User: An arginine on one helix of this acylphosphatase from Pseudoduganella, with a histidine beside it, marks the site in question. The binder is a nanobody, and both chains are numbered sequentially, without an antibody numbering scheme.

Target: MAIRLIIEGTVQGVGFRHALATEATALGLDGWVCNRRDGTVEACLRGPQDQVEALAAWSRHGPPGARVTGLTRTVADDGEIAGNGFHIAATR

Starting nanobody: EVQLVESGGGTVQPGGSLRLSCEVSGTISSIYDGGWDRQAPGKQRELVATITSSGVIVYADSVKGRFAISRDKDKNTVYLEMNNLKPEDTAVYYCDVYELKGGRWTPLGSWGQGTQVTVSS

How does the nanobody sit?

Expert: Its CDR2 lies against the helix around target Glu53 and Ala54, while CDR1, CDR3 and framework residues surround Arg60 and His61. CDR3 also runs along a neighboring strand at target Leu71. All structures and effects here come from a prediction model, and real binding may differ.

User: Binder Val56, in CDR2, rests against target Glu53 and Ala54. What does V56Y do?

Expert: Predicted affinity decreases sharply from the starting design, and the model finds no reliable placement for the nanobody. Tyrosine may be too bulky this close to the helix.

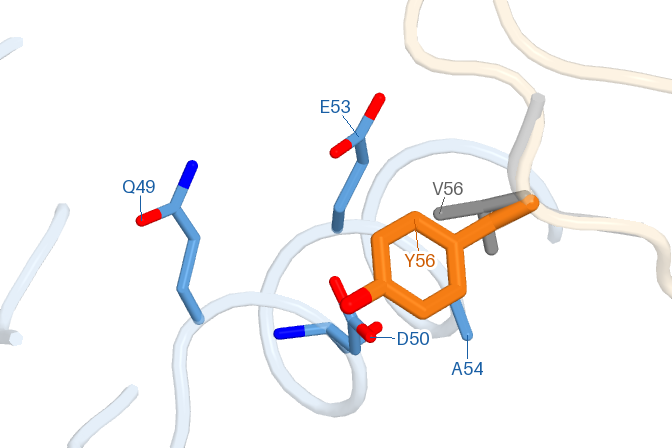
V56Y overlaid on the earlier pose near target Asp50, Glu53 and Ala54, with the old side chain gray, the new one orange and target residues blue. These views use one predicted model apiece and draw its polar contacts as dashes; a bond that most other predictions lack is treated as absent in the text.

User: In CDR3, Tyr98 lies against target Arg60 and hydrogen-bonds to its backbone, while Pro107 touches target Thr69. What about Y98W+P107S?

Expert: The predicted effect is negative. Trp98 spreads over Arg60, Val68, Thr69 and Gly70 but lacks the hydrogen bond, and Ser107 makes no lasting contact. Binder Thr52 also loses its hydrogen bond to target Glu53. Either substitution could be responsible.

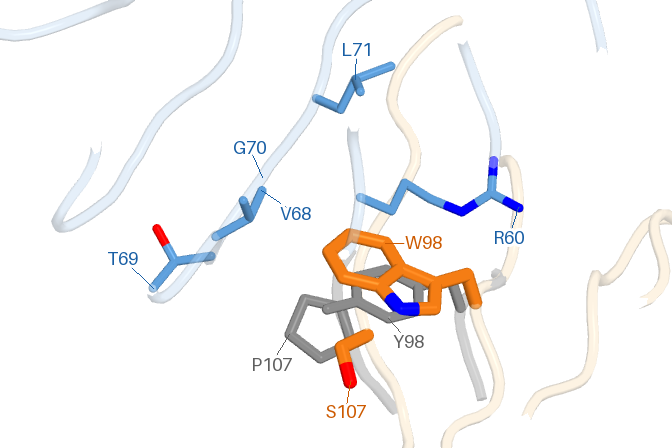
Y98W+P107S beside target Arg60, Val68, Thr69 and Gly70.

User: D96S+Y98S replaces that same tyrosine along with CDR3 Asp96, which sits against target His61. How does it fare?

Expert: This pair is predicted to strengthen binding, and it becomes the running best. Ser96 only grazes His61 and Ser98 only grazes Arg60, while binder Val58 gains contact with target Trp58. Less crowding, or the removal of a partly buried charge, may let the helix settle better, though neither substitution can be credited alone.

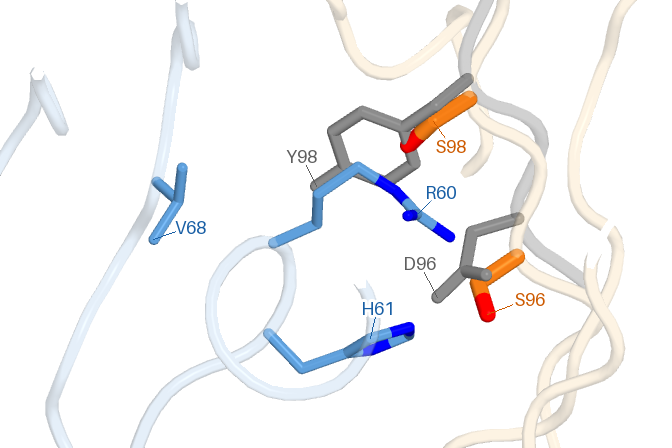
D96S+Y98S near target Arg60 and His61.

User: With both serines carried forward, what about S54D? Ser54 in CDR2 hydrogen-bonds to target Glu53.

Expert: It is predicted to be very harmful, leaving the binding position uncertain. Aspartate probably swaps a hydrogen-bond donor for a negative charge that repels the glutamate.

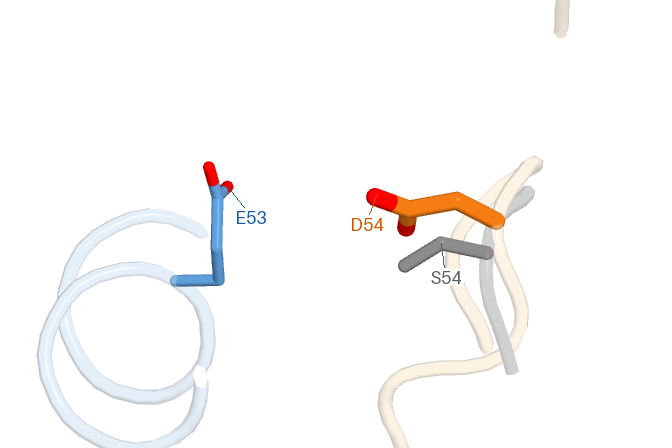
S54D beside target Glu53.

User: Binder Ser96 and Ser98 lightly touch target His61 and Arg60, respectively. What happens with S96A+S98P?

Expert: Predicted affinity falls far below the running best, and no dependable complex emerges. Proline may distort the backbone at the base of CDR3, and alanine removes a hydroxyl, but their effects cannot be separated.

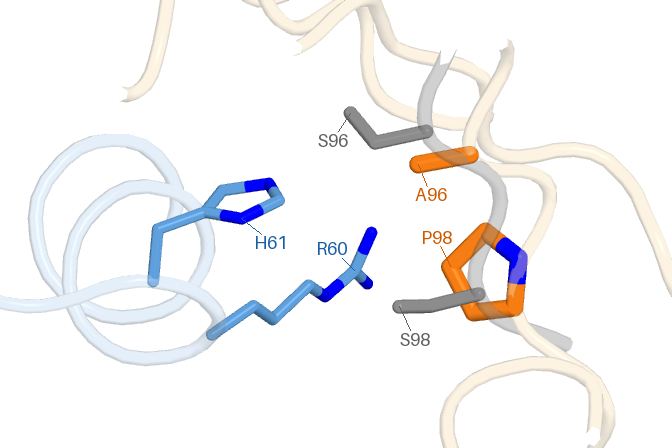
S96A+S98P near target Arg60 and His61.

User: S98F+W105E changes Ser98, at the edge of target Arg60, and CDR3 Trp105, which lies on Arg60 and Leu71 and shares a backbone hydrogen bond with Leu71. What follows?

Expert: The pair is predicted to be harmless, with no clear gain, so the running best stays. Phe98 rests on Arg60. Glu105 retains the tryptophan's contacts, including the backbone bond, and adds a salt bridge to Arg60. The indole ring seems dispensable, at least in this combination.

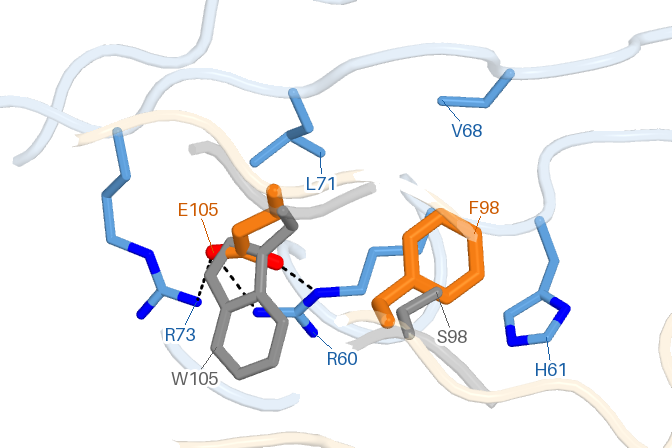
S98F+W105E with target Arg60, His61 and Leu71.

User: And S98T+G103F? Besides Ser98's light touch on target Arg60, CDR3 Gly103 skims target Leu71, Thr72 and Arg73.

Expert: Predicted affinity is essentially unchanged, and neither substitution is kept. Thr98 sits against Arg60, while Phe103 skims the strand just as glycine does. Its ring probably finds little surface to bury.

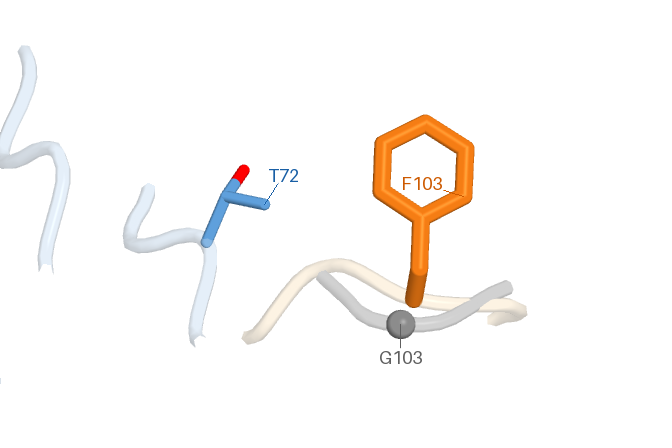
G103F near target Thr72.

User: Binder Val58, in CDR2, nestles against target Ala54 and Trp58. What is the effect of V58T?

Expert: The substitution is predicted to weaken binding. Thr58 keeps Ala54 but loses Trp58, and binder Thr50 loses its contact with target His61. Binder Arg45 gains hydrogen bonds to the backbone of target His61 and Pro63, and Val56 reaches target Asp50, without making up the difference. Since threonine is about valine's size, its hydroxyl is the likely mismatch on this nonpolar patch.

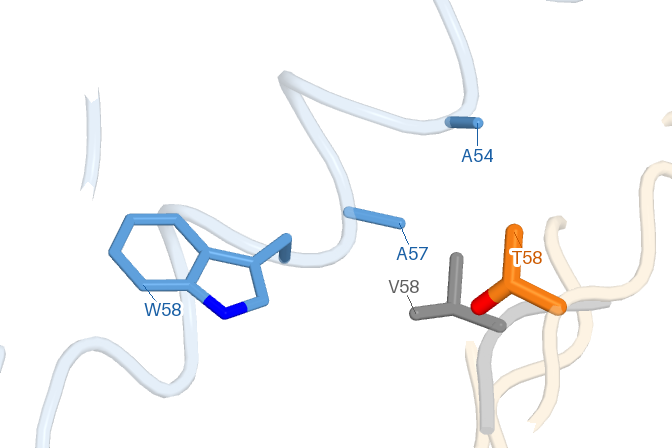
V58T beside target Ala54, Ala57 and Trp58.

User: Arg104 in CDR3 forms a salt bridge with target Glu8. How does R104Y compare?

Expert: The predicted effect is strongly negative. Tyr104 hydrogen-bonds to Glu8 and lies across Gly70, Leu71 and Thr72, and binder Gly103 gains a backbone bond to target Arg73. However, the salt bridge is gone, as is the packing of binder Thr52 against Glu53. The charge pair appears to be worth more than the added contacts.

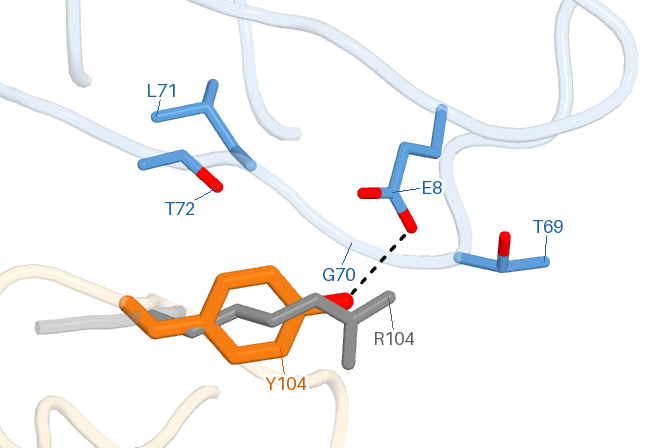
R104Y with target Glu8, Gly70, Leu71 and Thr72.

User: Back at binder Val58, against target Ala54 and Trp58, what about V58E?

Expert: Predicted affinity decreases steeply, and the model cannot place the nanobody with confidence. Burying a carboxylate here is probably costly, which agrees with the threonine result in suggesting a nonpolar preference.

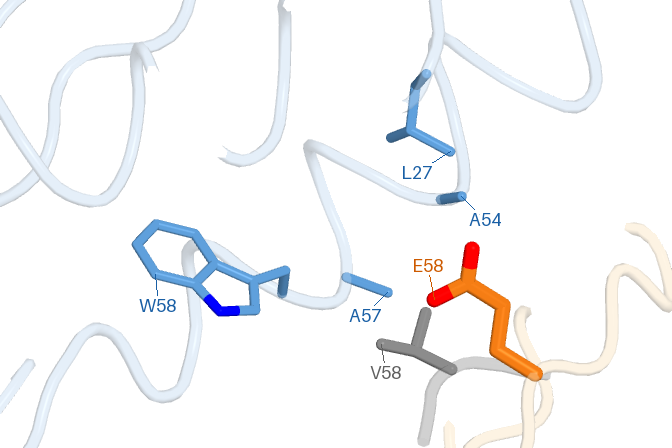
V58E near target Ala54, Ala57 and Trp58.

User: CDR2 Thr52 touches and hydrogen-bonds to target Glu53, while Arg104 pairs with target Glu8. What does T52K+R104S do?

Expert: Together they are predicted to weaken binding greatly, with no trustworthy pose. Lysine could complement Glu53 in principle but may be too long for the space, and serine cannot form the Glu8 salt bridge. Either change might be enough.

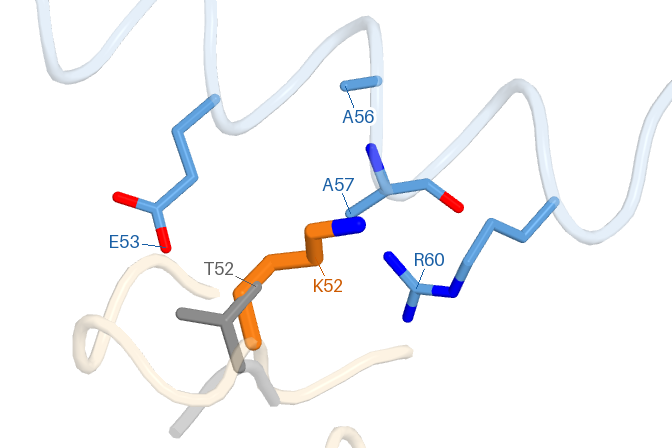
T52K overlaid on the earlier pose near target Glu53, Ala57 and Arg60.

User: Binder Pro107 rests on target Thr69. What about P107M?

Expert: It is predicted to be harmful. Met107 touches Arg60, Val68 and Thr69 and adds a backbone hydrogen bond to Thr69, yet binder Val58 loses target Trp58. Proline may hold CDR3 in a shape that suits the rest of the interface, so extra local contacts need not help.

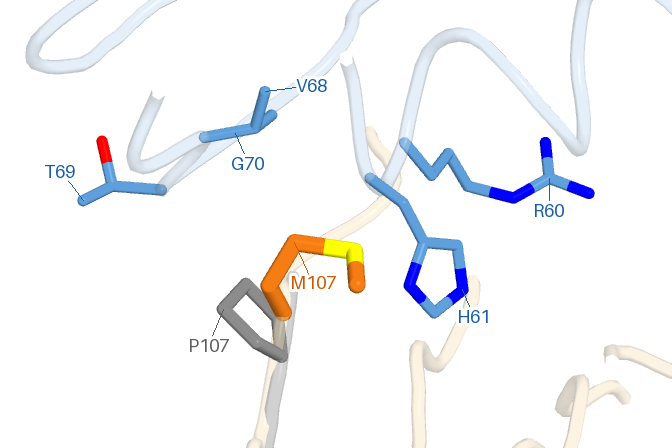
P107M with target Arg60, Val68 and Thr69.

User: R104E+W105V replaces both the partner of target Glu8 and the tryptophan on target Arg60 and Leu71. What is the result?

Expert: There is a large decrease in predicted affinity, and the docking becomes unreliable. Glu104 would face another negative charge, a plausible cause given the other results at 104. Valine's own contribution is unknown.

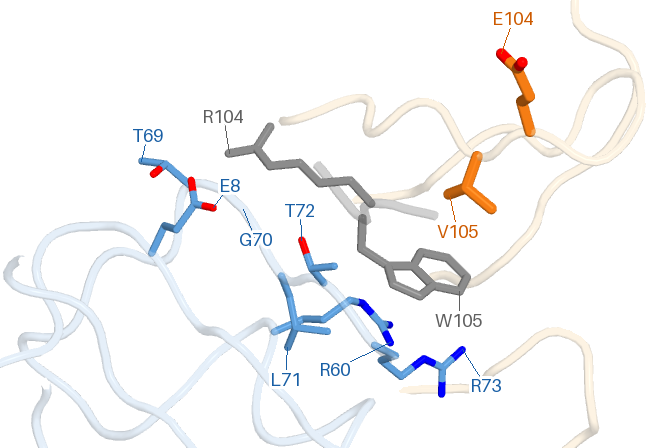
R104E+W105V overlaid on the earlier pose near target Glu8, Arg60 and Leu71.

User: In CDR1, Asp33 makes a salt bridge with target Arg60. How does D33W do?

Expert: Its predicted effect is severely negative, and no convincing arrangement of the two proteins remains. Tryptophan removes the arginine's charged partner and probably crowds the helix too.

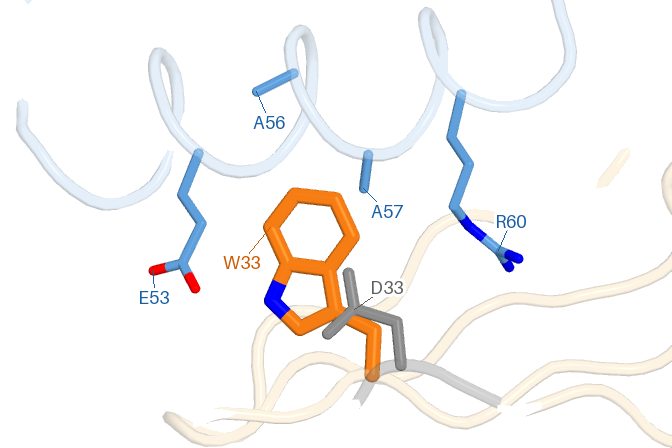
D33W near target Ala56, Ala57 and Arg60.

User: What about T52Y+P107T, changing the threonine bonded to target Glu53 and the proline on target Thr69?

Expert: The combination is predicted to be highly harmful, with the pose left unresolved. Tyrosine may not fit against the helix, and threonine lacks proline's rigidity. Both changes to Thr52 come paired with another substitution, so its role remains an inference.

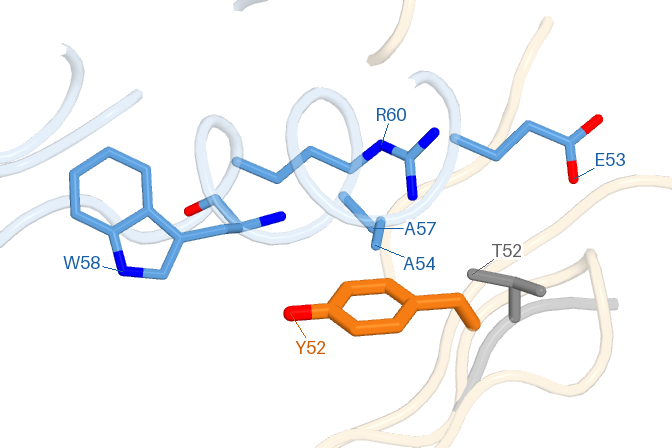
T52Y near target Glu53, Ala54 and Ala57.

User: Binder Thr50, in CDR2, lies against target His61. What happens with T50F?

Expert: Predicted affinity decreases markedly. Phe50 reaches target Ala57 and Trp58 as well as His61, but binder Thr52 loses both its packing and its hydrogen bond with Glu53. The ring may act as a wedge between CDR2 and the helix.

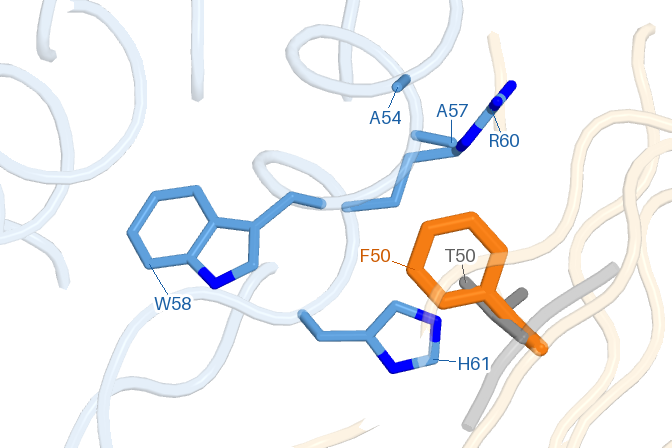
T50F with target Ala57, Trp58 and His61.

User: Binder Trp105 covers target Arg60 and Leu71, with a backbone bond to the latter. What does W105I do?

Expert: It is predicted to be helpful and becomes the running best. Ile105 preserves both contacts and the backbone bond. Elsewhere, binder Tyr32 gains contact with target Ala57, Asp33 hydrogen-bonds to His61, and Val56 reaches Asp50. A more compact hydrophobic side chain may let the other loops seat more closely.

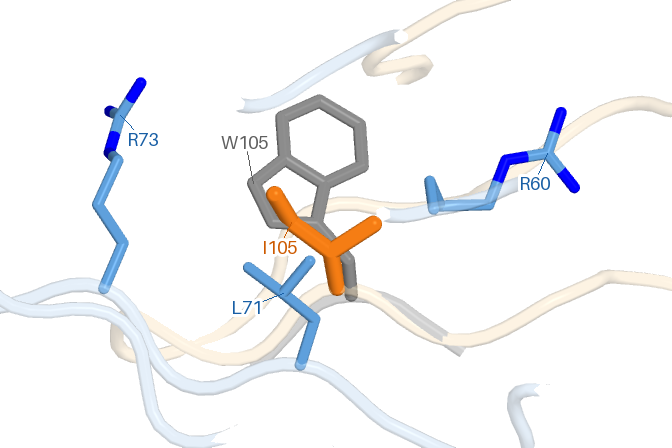
W105I beside target Arg60, Leu71 and Arg73.

User: Which design is best overall?

Expert: The one carrying D96S+Y98S+W105I, which has a confidently modelled interface and is predicted to bind far more strongly than the start. In it, binder Ser96 hydrogen-bonds to target Arg60, and Ser98 rests against that arginine.

Final nanobody: EVQLVESGGGTVQPGGSLRLSCEVSGTISSIYDGGWDRQAPGKQRELVATITSSGVIVYADSVKGRFAISRDKDKNTVYLEMNNLKPEDTAVYYCSVSELKGGRITPLGSWGQGTQVTVSS

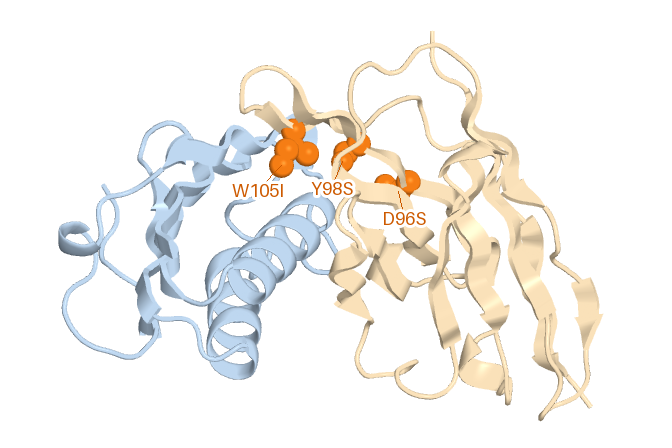
The final complex, with the target pale blue, the binder pale orange and the side chains that differ from the start as orange spheres.

User: What does this target want from a binder?

Expert: The predictions favor two charge pairs: binder Asp33 with target Arg60, and binder Arg104 with target Glu8. Along the helix, they favor small hydroxyl-bearing residues, with binder Thr50 at His61 and Thr52 and Ser54 at Glu53, plus compact nonpolar valines at 56 and 58 around target Ala54 and Trp58. Framework Asp37 and Leu47 also meet target His61, and Gln44 meets Pro64, though these positions are untested.

In CDR3, the predictions favor serines at 96 and 98 as a pair, although 98 accepts larger residues in some combinations. They also favor isoleucine at 105, with its backbone bonded to target Leu71, and proline at 107 against Thr69.

They disfavor aromatic bulk at binder positions 33, 50 and 56, polar groups at 58, a negative charge facing target Glu53, and the loss of either salt bridge. Extra contacts at one position are a poor guide when they come at the expense of the fit along the helix.